Side-chain swaps in a minibinder against a Bacillota PIN domain protein

The binder covers a largely helical surface of its target, a PIN domain-containing protein from Bacillota. Phenylalanine, isoleucine and methionine side chains make much of this surface nonpolar, with glutamines and acidic residues alongside. All structures and binding effects described here come from computation rather than measurement.

Target sequence: MSGVLLDTNIAVDFLRSQRKSRPKNEKAVFDQQSAVTLIEQLIQDDRDILFSVVTLKELLQYPYISCEEEERINKILPMFSTVLPLDERIGRIAALYSRESAEYREKHIEDCYIAATAAAYRLPLYTKNPKDFEYVKDPSLNIVVPYDYRRANGI

Starting binder, 86 residues: SELKSVLSVFNILMLSLLLAKRTGNPAKIESFSKSLREYAGANQGLVDTPEALKKSYKESKKMPPATRKTFYDFYKVAREVAAEEN

Backbone model:
Amino acid sequence: MSGVLLDTNIAVDFLRSQRKSRPKNEKAVFDQQSAVTLIEQLIQDDRDILFSVVTLKELLQYPYISCEEEERINKILPMFSTVLPLDERIGRIAALYSRESAEYREKHIEDCYIAATAAAYRLPLYTKNPKDFEYVKDPSLNIVVPYDYRRANGI
Amino acid sequence: SELKSVLSVFNILMLSLLLAKRTGNPAKIESFSKSLREYAGANQGLVDTPEALKKSYKESKKMPPATRKTFYDFYKVAREVAAEEN
């Protein structure tokens, strides 16, 4: 019985599925439906659904975020998921990852902390884009791609 | 649509509550039950007047059978919450 740490891009797909606007294309339809299905499957499999506080920052950081979107993030996500805080242990792991890769010192700070959170809690990290974590040199980190439009449609 | 989005979240909460009951986890049962009722109450505007109910019911008929069942369950909980708000 264990949790799953979901990357920001999965949270984005779920939140987009909750908006009134229609998805722009087939990929958006697939991604948004896949995010809902993934969450339902994780619950059915008795897996805790976890996000880093860094994901919360990434979702809320836009200067023109609507009141409706902010409300979805602050009210809906907490109904079925838990946000994990940053702490000293995560900071030490993120520092180690950053020592091993300049990319994490300079450019991909959020991804570094998300990976460090997964490592600190020994959680699988679910993401749509495993390249965001290619500079992590931690063999214990389990990166999972739970859905992929191109693979599902033979592209 | 607004109804489809509400039913999607409601279904997630229902699944979470059902699992908590099957595994005998009192803290999760209390937490998910509270969230489910709070969410249904917050969205009771979709079903709280004859006009709103008729529109929502019509929309639900265009949805897959599993989603239509979720609509009924949502309506039932929303009514229960409304009755308790005296």

In the starting model, the binder's first helix supplies most of the contacts, while its second contributes Lys28, in a salt bridge with target Asp48, and Tyr39, against target Met79. Each mutant is compared with the parent sequence, meaning the best design up to that point.

The Ser5 to Leu mutant is predicted to behave as a compromised binder. Ser5, early in the first helix, rests against target Gln18 and hydrogen-bonds to its backbone. Leucine lacks the hydroxyl, but the mutant cannot be placed reliably on the target, so the cause remains uncertain.

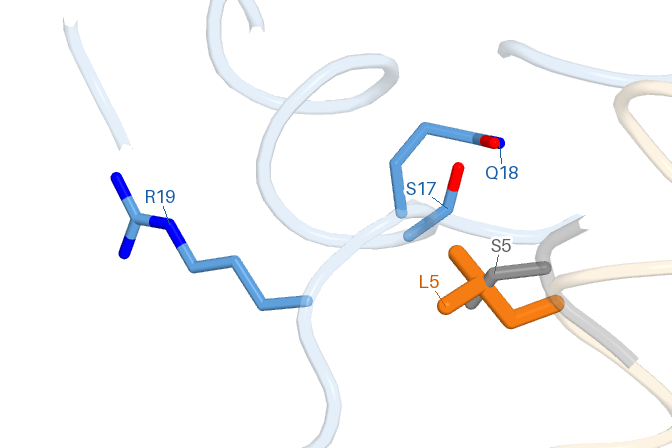
Binder Ser5 to Leu, with the old side chain in gray, the new one in orange, and target Ser17, Gln18 and Arg19 in blue. In every panel, a dashed line is a polar contact in that particular model; some don't hold up in repeat predictions, and the text doesn't count them.

Upon the swap of Val9 to Gln, the complex is expected to form less readily. Val9, one helical turn further along, makes a nonpolar contact with target Ile76. No dependable arrangement emerges for the mutant, though a polar amide is plausibly a poor partner for isoleucine.

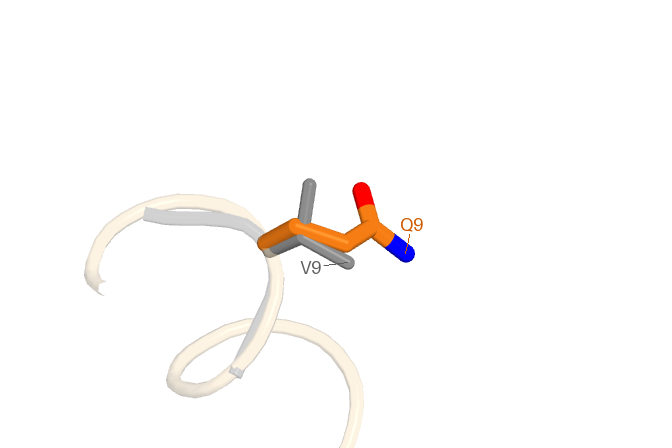
Binder Val9 to Gln, with the old binder overlaid on the new pose and no target residue near enough to draw.

Ile12 to Gln yields a binder predicted to grip the target less firmly than the parent sequence. Ile12 extends from the first helix into a cluster of target Phe14, Ile39, Ile43 and Phe80. With glutamine the binding geometry is uncertain, probably because these side chains offer a buried amide no hydrogen-bond partner.

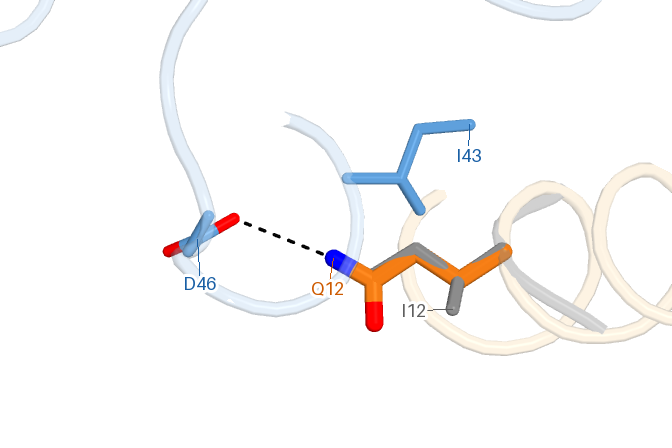
Binder Ile12 to Gln, with the old binder overlaid on the new pose and target Ile43 and Asp46 shown.

For the modelled complex, Leu13 to Met is an affinity-reducing change. Leu13, also in the first helix, lies against target Met79, whereas the mutant has no well-defined placement. Both side chains are nonpolar, which suggests that the shape of leucine matters as well as its hydrophobicity.

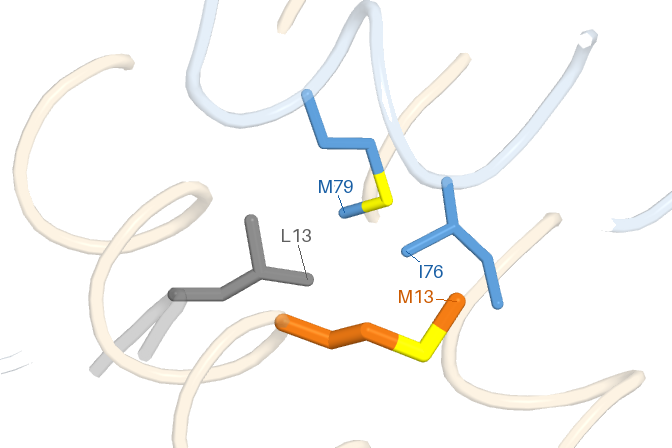
Binder Leu13 to Met beside target Ile76 and Met79.

The Ser31 to Arg mutant is predicted to behave as a greatly improved binder. Ser31, in the second helix, has no lasting contact with the target, while arginine hydrogen-bonds to the backbone of target Pro78 and Ser81. Its length probably lets the guanidinium group reach carbonyl oxygens left available where a target helix ends. Arg31 is carried forward in the parent sequence.

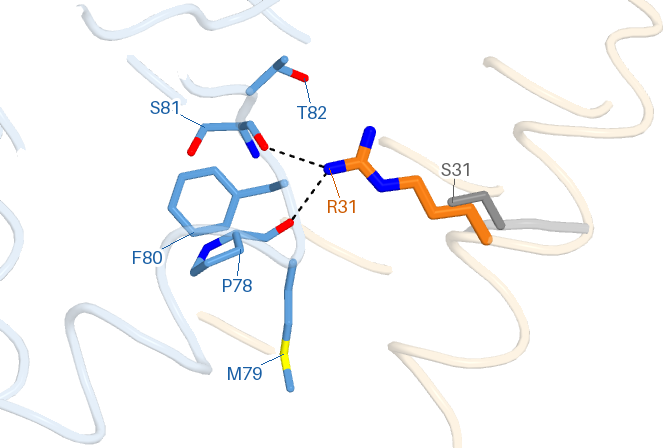
Binder Ser31 to Arg beside the target segment from Pro78 through Thr82.

Upon the swap of Ser5 to Pro, the complex is expected to form far less readily. In the current parent sequence, Ser5 touches target Gln18 and hydrogen-bonds to the backbone of target Ser17. Proline keeps the Gln18 contact but loses the bond, which may matter in this particular sequence background.

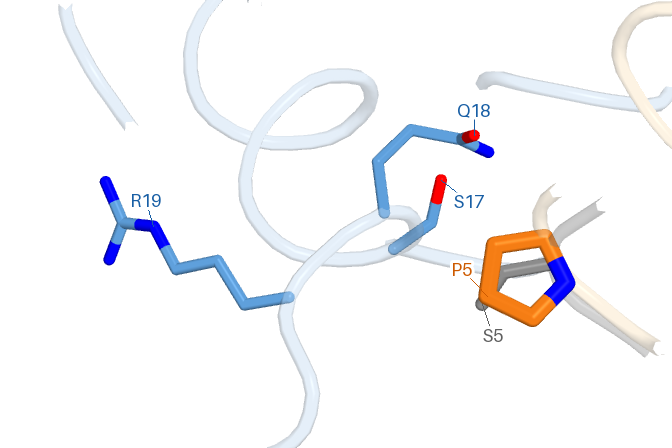
Binder Ser5 to Pro beside target Ser17, Gln18 and Arg19.

Leu19 to Ile yields a binder predicted to grip the target much more firmly. Leucine at this first-helix position meets only target Asp46, whereas isoleucine also reaches Ile43 and Gln44. Elsewhere, binder Leu13 gains a contact with target Phe80. Branching next to the backbone appears to put bulk where the end of the target helix can meet it. Ile19 joins Arg31 in the parent sequence.

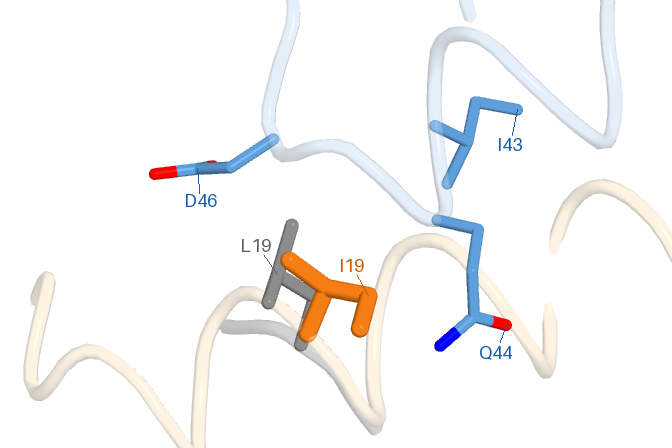
Binder Leu19 to Ile beside target Ile43, Gln44 and Asp46.

For the modelled complex, Ile12 to Met lowers affinity. Ile12 now contacts target Phe14, Ile39 and Phe80, and methionine extends this set to Val36, Glu40 and Ile43. However, binder Asn11 loses its hydrogen bond to target Glu40, and binder Leu13 parts from target Phe80. The longer side chain seems to gain its contacts at the expense of its neighbours.

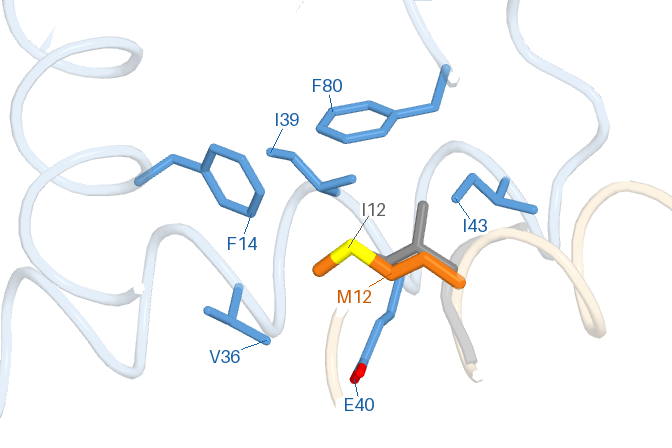
Binder Ile12 to Met among target Phe14, Val36, Ile39, Glu40, Ile43 and Phe80.

The Leu13 to Pro mutant is predicted to behave as a severely compromised binder. Leucine touches target Met79 and Phe80, and proline retains only Met79. Binder Ser5 and Tyr39 also lose their respective contacts with target Gln18 and Ile76, although binder Leu15 picks up target Gln44. Such scattered changes would fit a distorted helix, since proline cannot donate a backbone hydrogen bond.

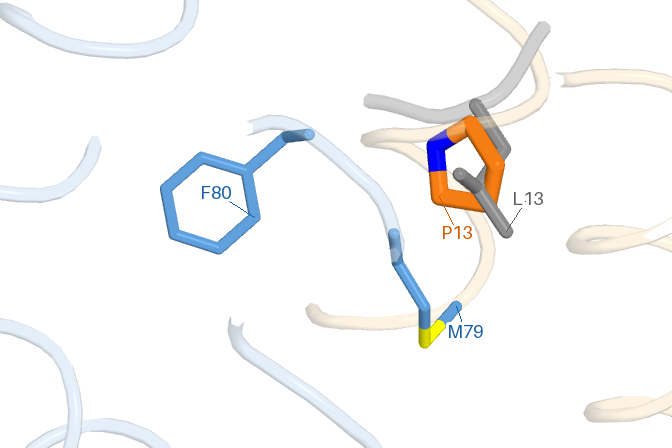
Binder Leu13 to Pro beside target Met79 and Phe80.

Upon the swap of Arg31 to Phe, the complex is expected to form less readily. Arginine here hydrogen-bonds to target Thr82 as well as the backbone of Pro78 and Ser81. Phenylalanine instead leans on target Met79, and binder Leu13 loses target Phe80. The nonpolar contact apparently fails to make up for the missing hydrogen bonds.

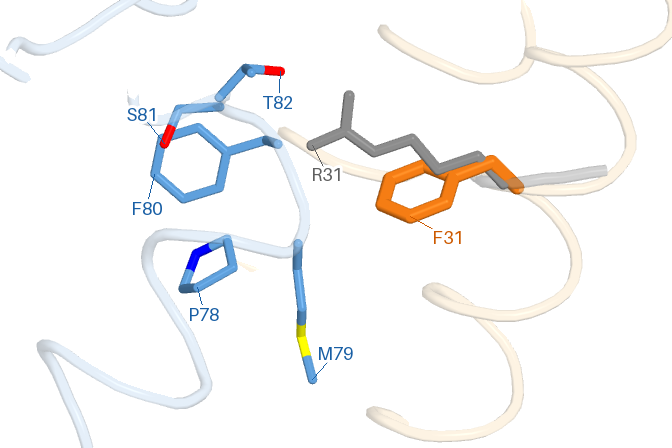
Binder Arg31 to Phe beside the target segment from Pro78 through Thr82.

Ser8 to Ile yields a binder predicted to grip the target more firmly. In the parent sequence, this first-helix serine only grazes target Gln18 and Val36. Isoleucine settles against Val36, and a backbone hydrogen bond appears between binder Ser5 and target Gln18, although binder Leu13 gives up target Phe80. Better coverage of the nonpolar valine is a likely source of the gain. Ile8 is carried forward with Ile19 and Arg31.

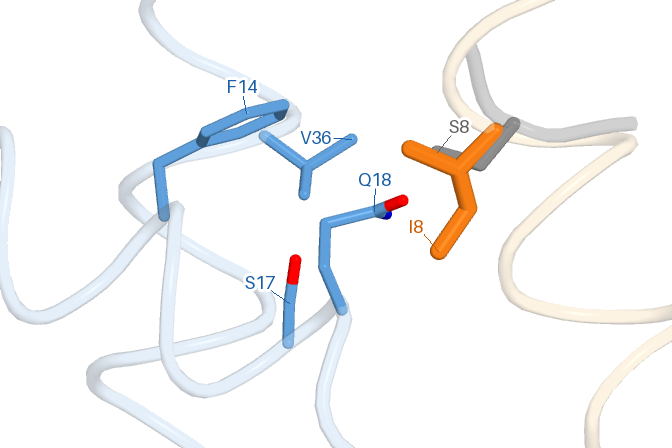
Binder Ser8 to Ile beside target Phe14, Ser17, Gln18 and Val36.

For the modelled complex, Ile19 to Val is roughly affinity-neutral. Valine contacts target Ile43, Gln44 and Asp46 just as isoleucine does. Both branch at the beta carbon, unlike leucine, which supports the idea that the branch point matters more than length here. The parent sequence keeps Ile19.

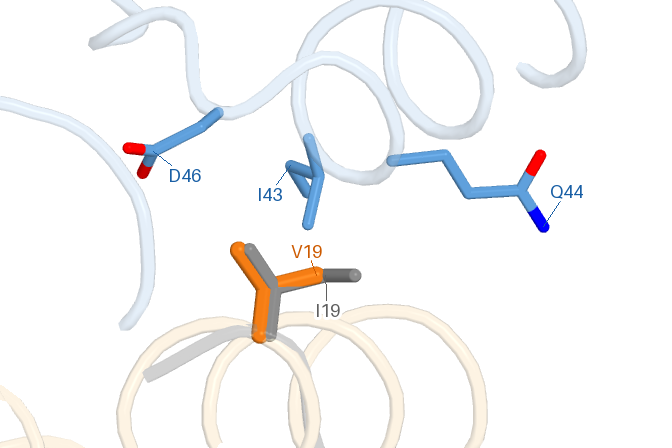
Binder Ile19 to Val beside target Ile43, Gln44 and Asp46.

The Ser5 to Pro mutant, now made with Ile8 and Ile19 present, is predicted to behave much like the parent sequence. Serine and proline both rest against target Gln18 and form a backbone hydrogen bond with it, and in the mutant binder Glu2 gains a salt bridge to target Lys20. Proline may be tolerated this time because it displaces no hydrogen bond. With no clear advantage to the swap, Ser5 stays.

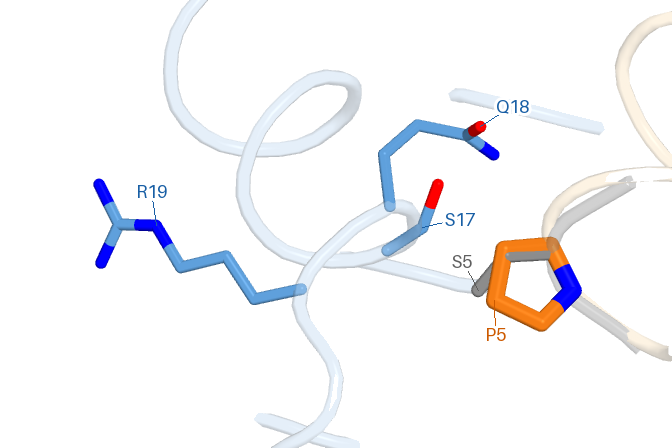
Binder Ser5 to Pro, shown with target Ser17, Gln18 and Arg19.

Upon the swap of Leu13 to Lys, the complex is expected to form far less readily. Leucine sits against target Met79, while the lysine mutant gives no trustworthy model of the complex. The likely cost is that of pressing a charged amine against a nonpolar surface.

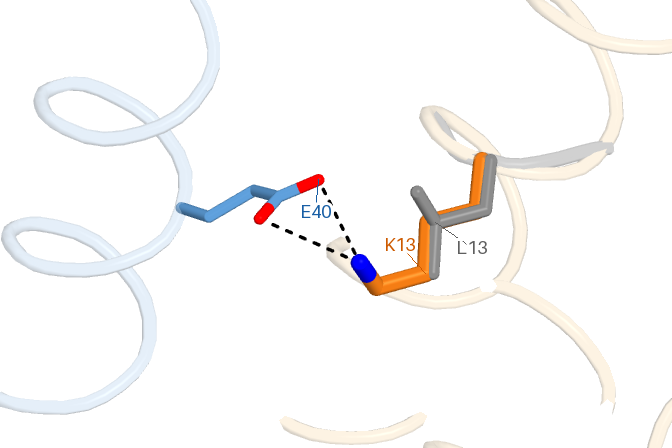
Binder Leu13 to Lys, with the old binder overlaid on the new pose and target Glu40 shown.

Leu13 to Phe yields a binder predicted to grip the target much less firmly. The ring keeps leucine's contact with target Met79 and adds Phe80, but binder Ser35 and Tyr39 both lose touch with Met79. The extra bulk may crowd the second helix away from that methionine.

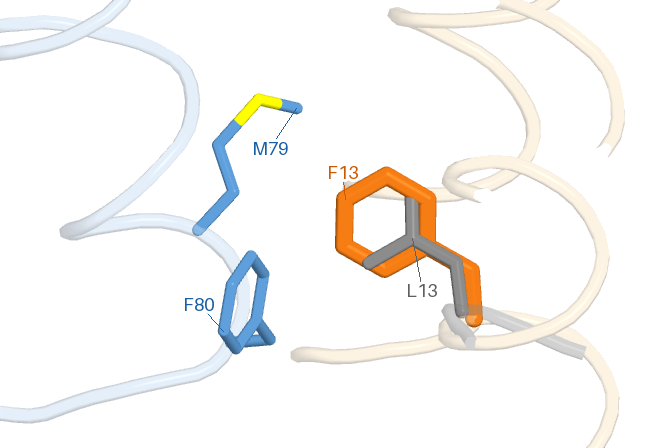
Binder Leu13 to Phe beside target Met79 and Phe80.

For the modelled complex, Ile12 to Arg sharply reduces affinity. Isoleucine nestles among target Phe14, Ile39 and Phe80, whereas the arginine mutant finds no convincing position on the target. Arginine is both long and charged, so it probably combines the drawbacks of methionine and glutamine at this site.

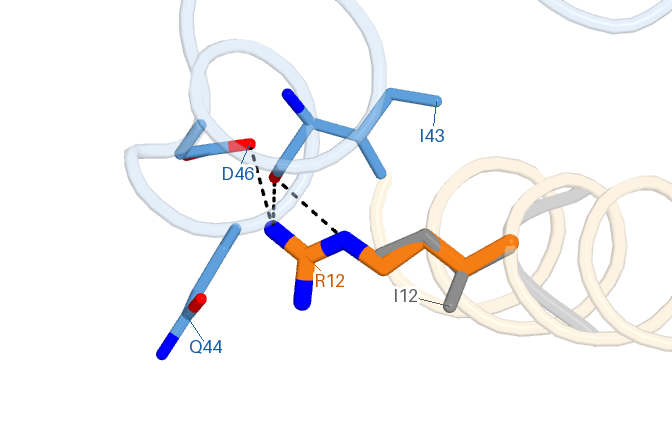
Binder Ile12 to Arg, with the old binder overlaid on the new pose and target Ile43, Gln44 and Asp46 shown.

The Arg31 to Trp mutant is predicted to behave as a weaker binder. Tryptophan hydrogen-bonds to the target backbone at Met79 instead of Pro78 and Ser81. Binder Ile12 gains target Ile43, but binder Lys28 loses a salt bridge to target Asp46, and binder Ser35 loses target Met79. A rigid indole with a lone donor seems unable to bridge the backbone as arginine does.

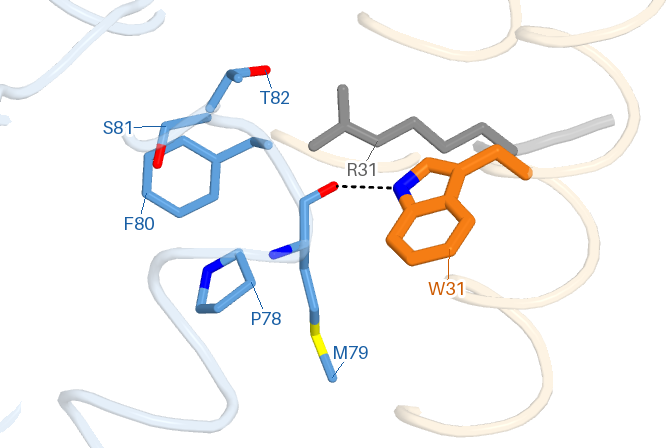
Binder Arg31 to Trp beside the target segment from Pro78 through Thr82.

The best design overall combines Ser8 to Ile, Leu19 to Ile and Ser31 to Arg. It is predicted to bind far better than the starting design, and its interface is modelled with confidence.

Final binder: SELKSVLIVFNILMLSLLIAKRTGNPAKIERFSKSLREYAGANQGLVDTPEALKKSYKESKKMPPATRKTFYDFYKVAREVAAEEN

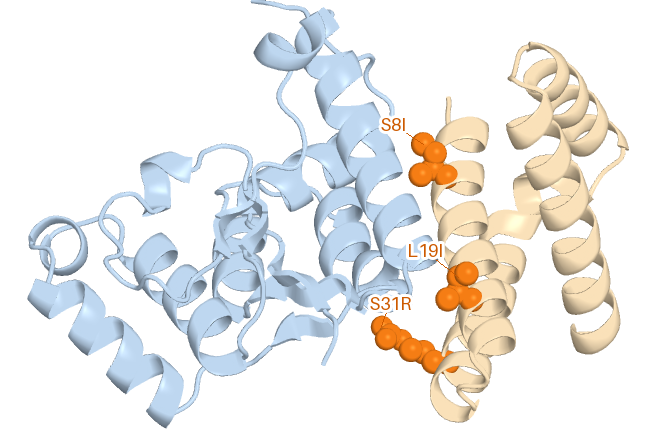
The whole final complex, with the target in pale blue, the binder in pale orange, and the changed side chains Ile8, Ile19 and Arg31 as orange spheres.

Against this target, the predictions favor a first helix with a closely fitted aliphatic face. Binder Ile8 covers target Val36, Val9 meets target Ile76, Ile12 sits among target Phe14, Ile39 and Phe80, and Leu13 lies against target Met79. Binder position 19 does best with a beta-branched residue, isoleucine or valine, facing target Ile43, Gln44 and Asp46.

Beside this face, the predictions favor arginine at binder position 31, where a long hydrogen-bond donor can reach the target backbone at Pro78 and Ser81. The best model also pairs binder Asn11 with target Glu40, binder Lys28 with target Asp46 and Asp48, and binder Ser35 and Tyr39 with target Met79, although no mutant tests these positions directly. Serine is the safest choice seen at binder position 5, where tolerance of proline depends on the surrounding sequence.

The predictions disfavor polar or charged side chains at binder positions 9, 12 and 13, proline at 13, and aromatic replacements for Arg31. Longer or bulkier nonpolar residues at 12 and 13 are also best avoided, since even those that touch more of the target come with lost contacts elsewhere in the interface.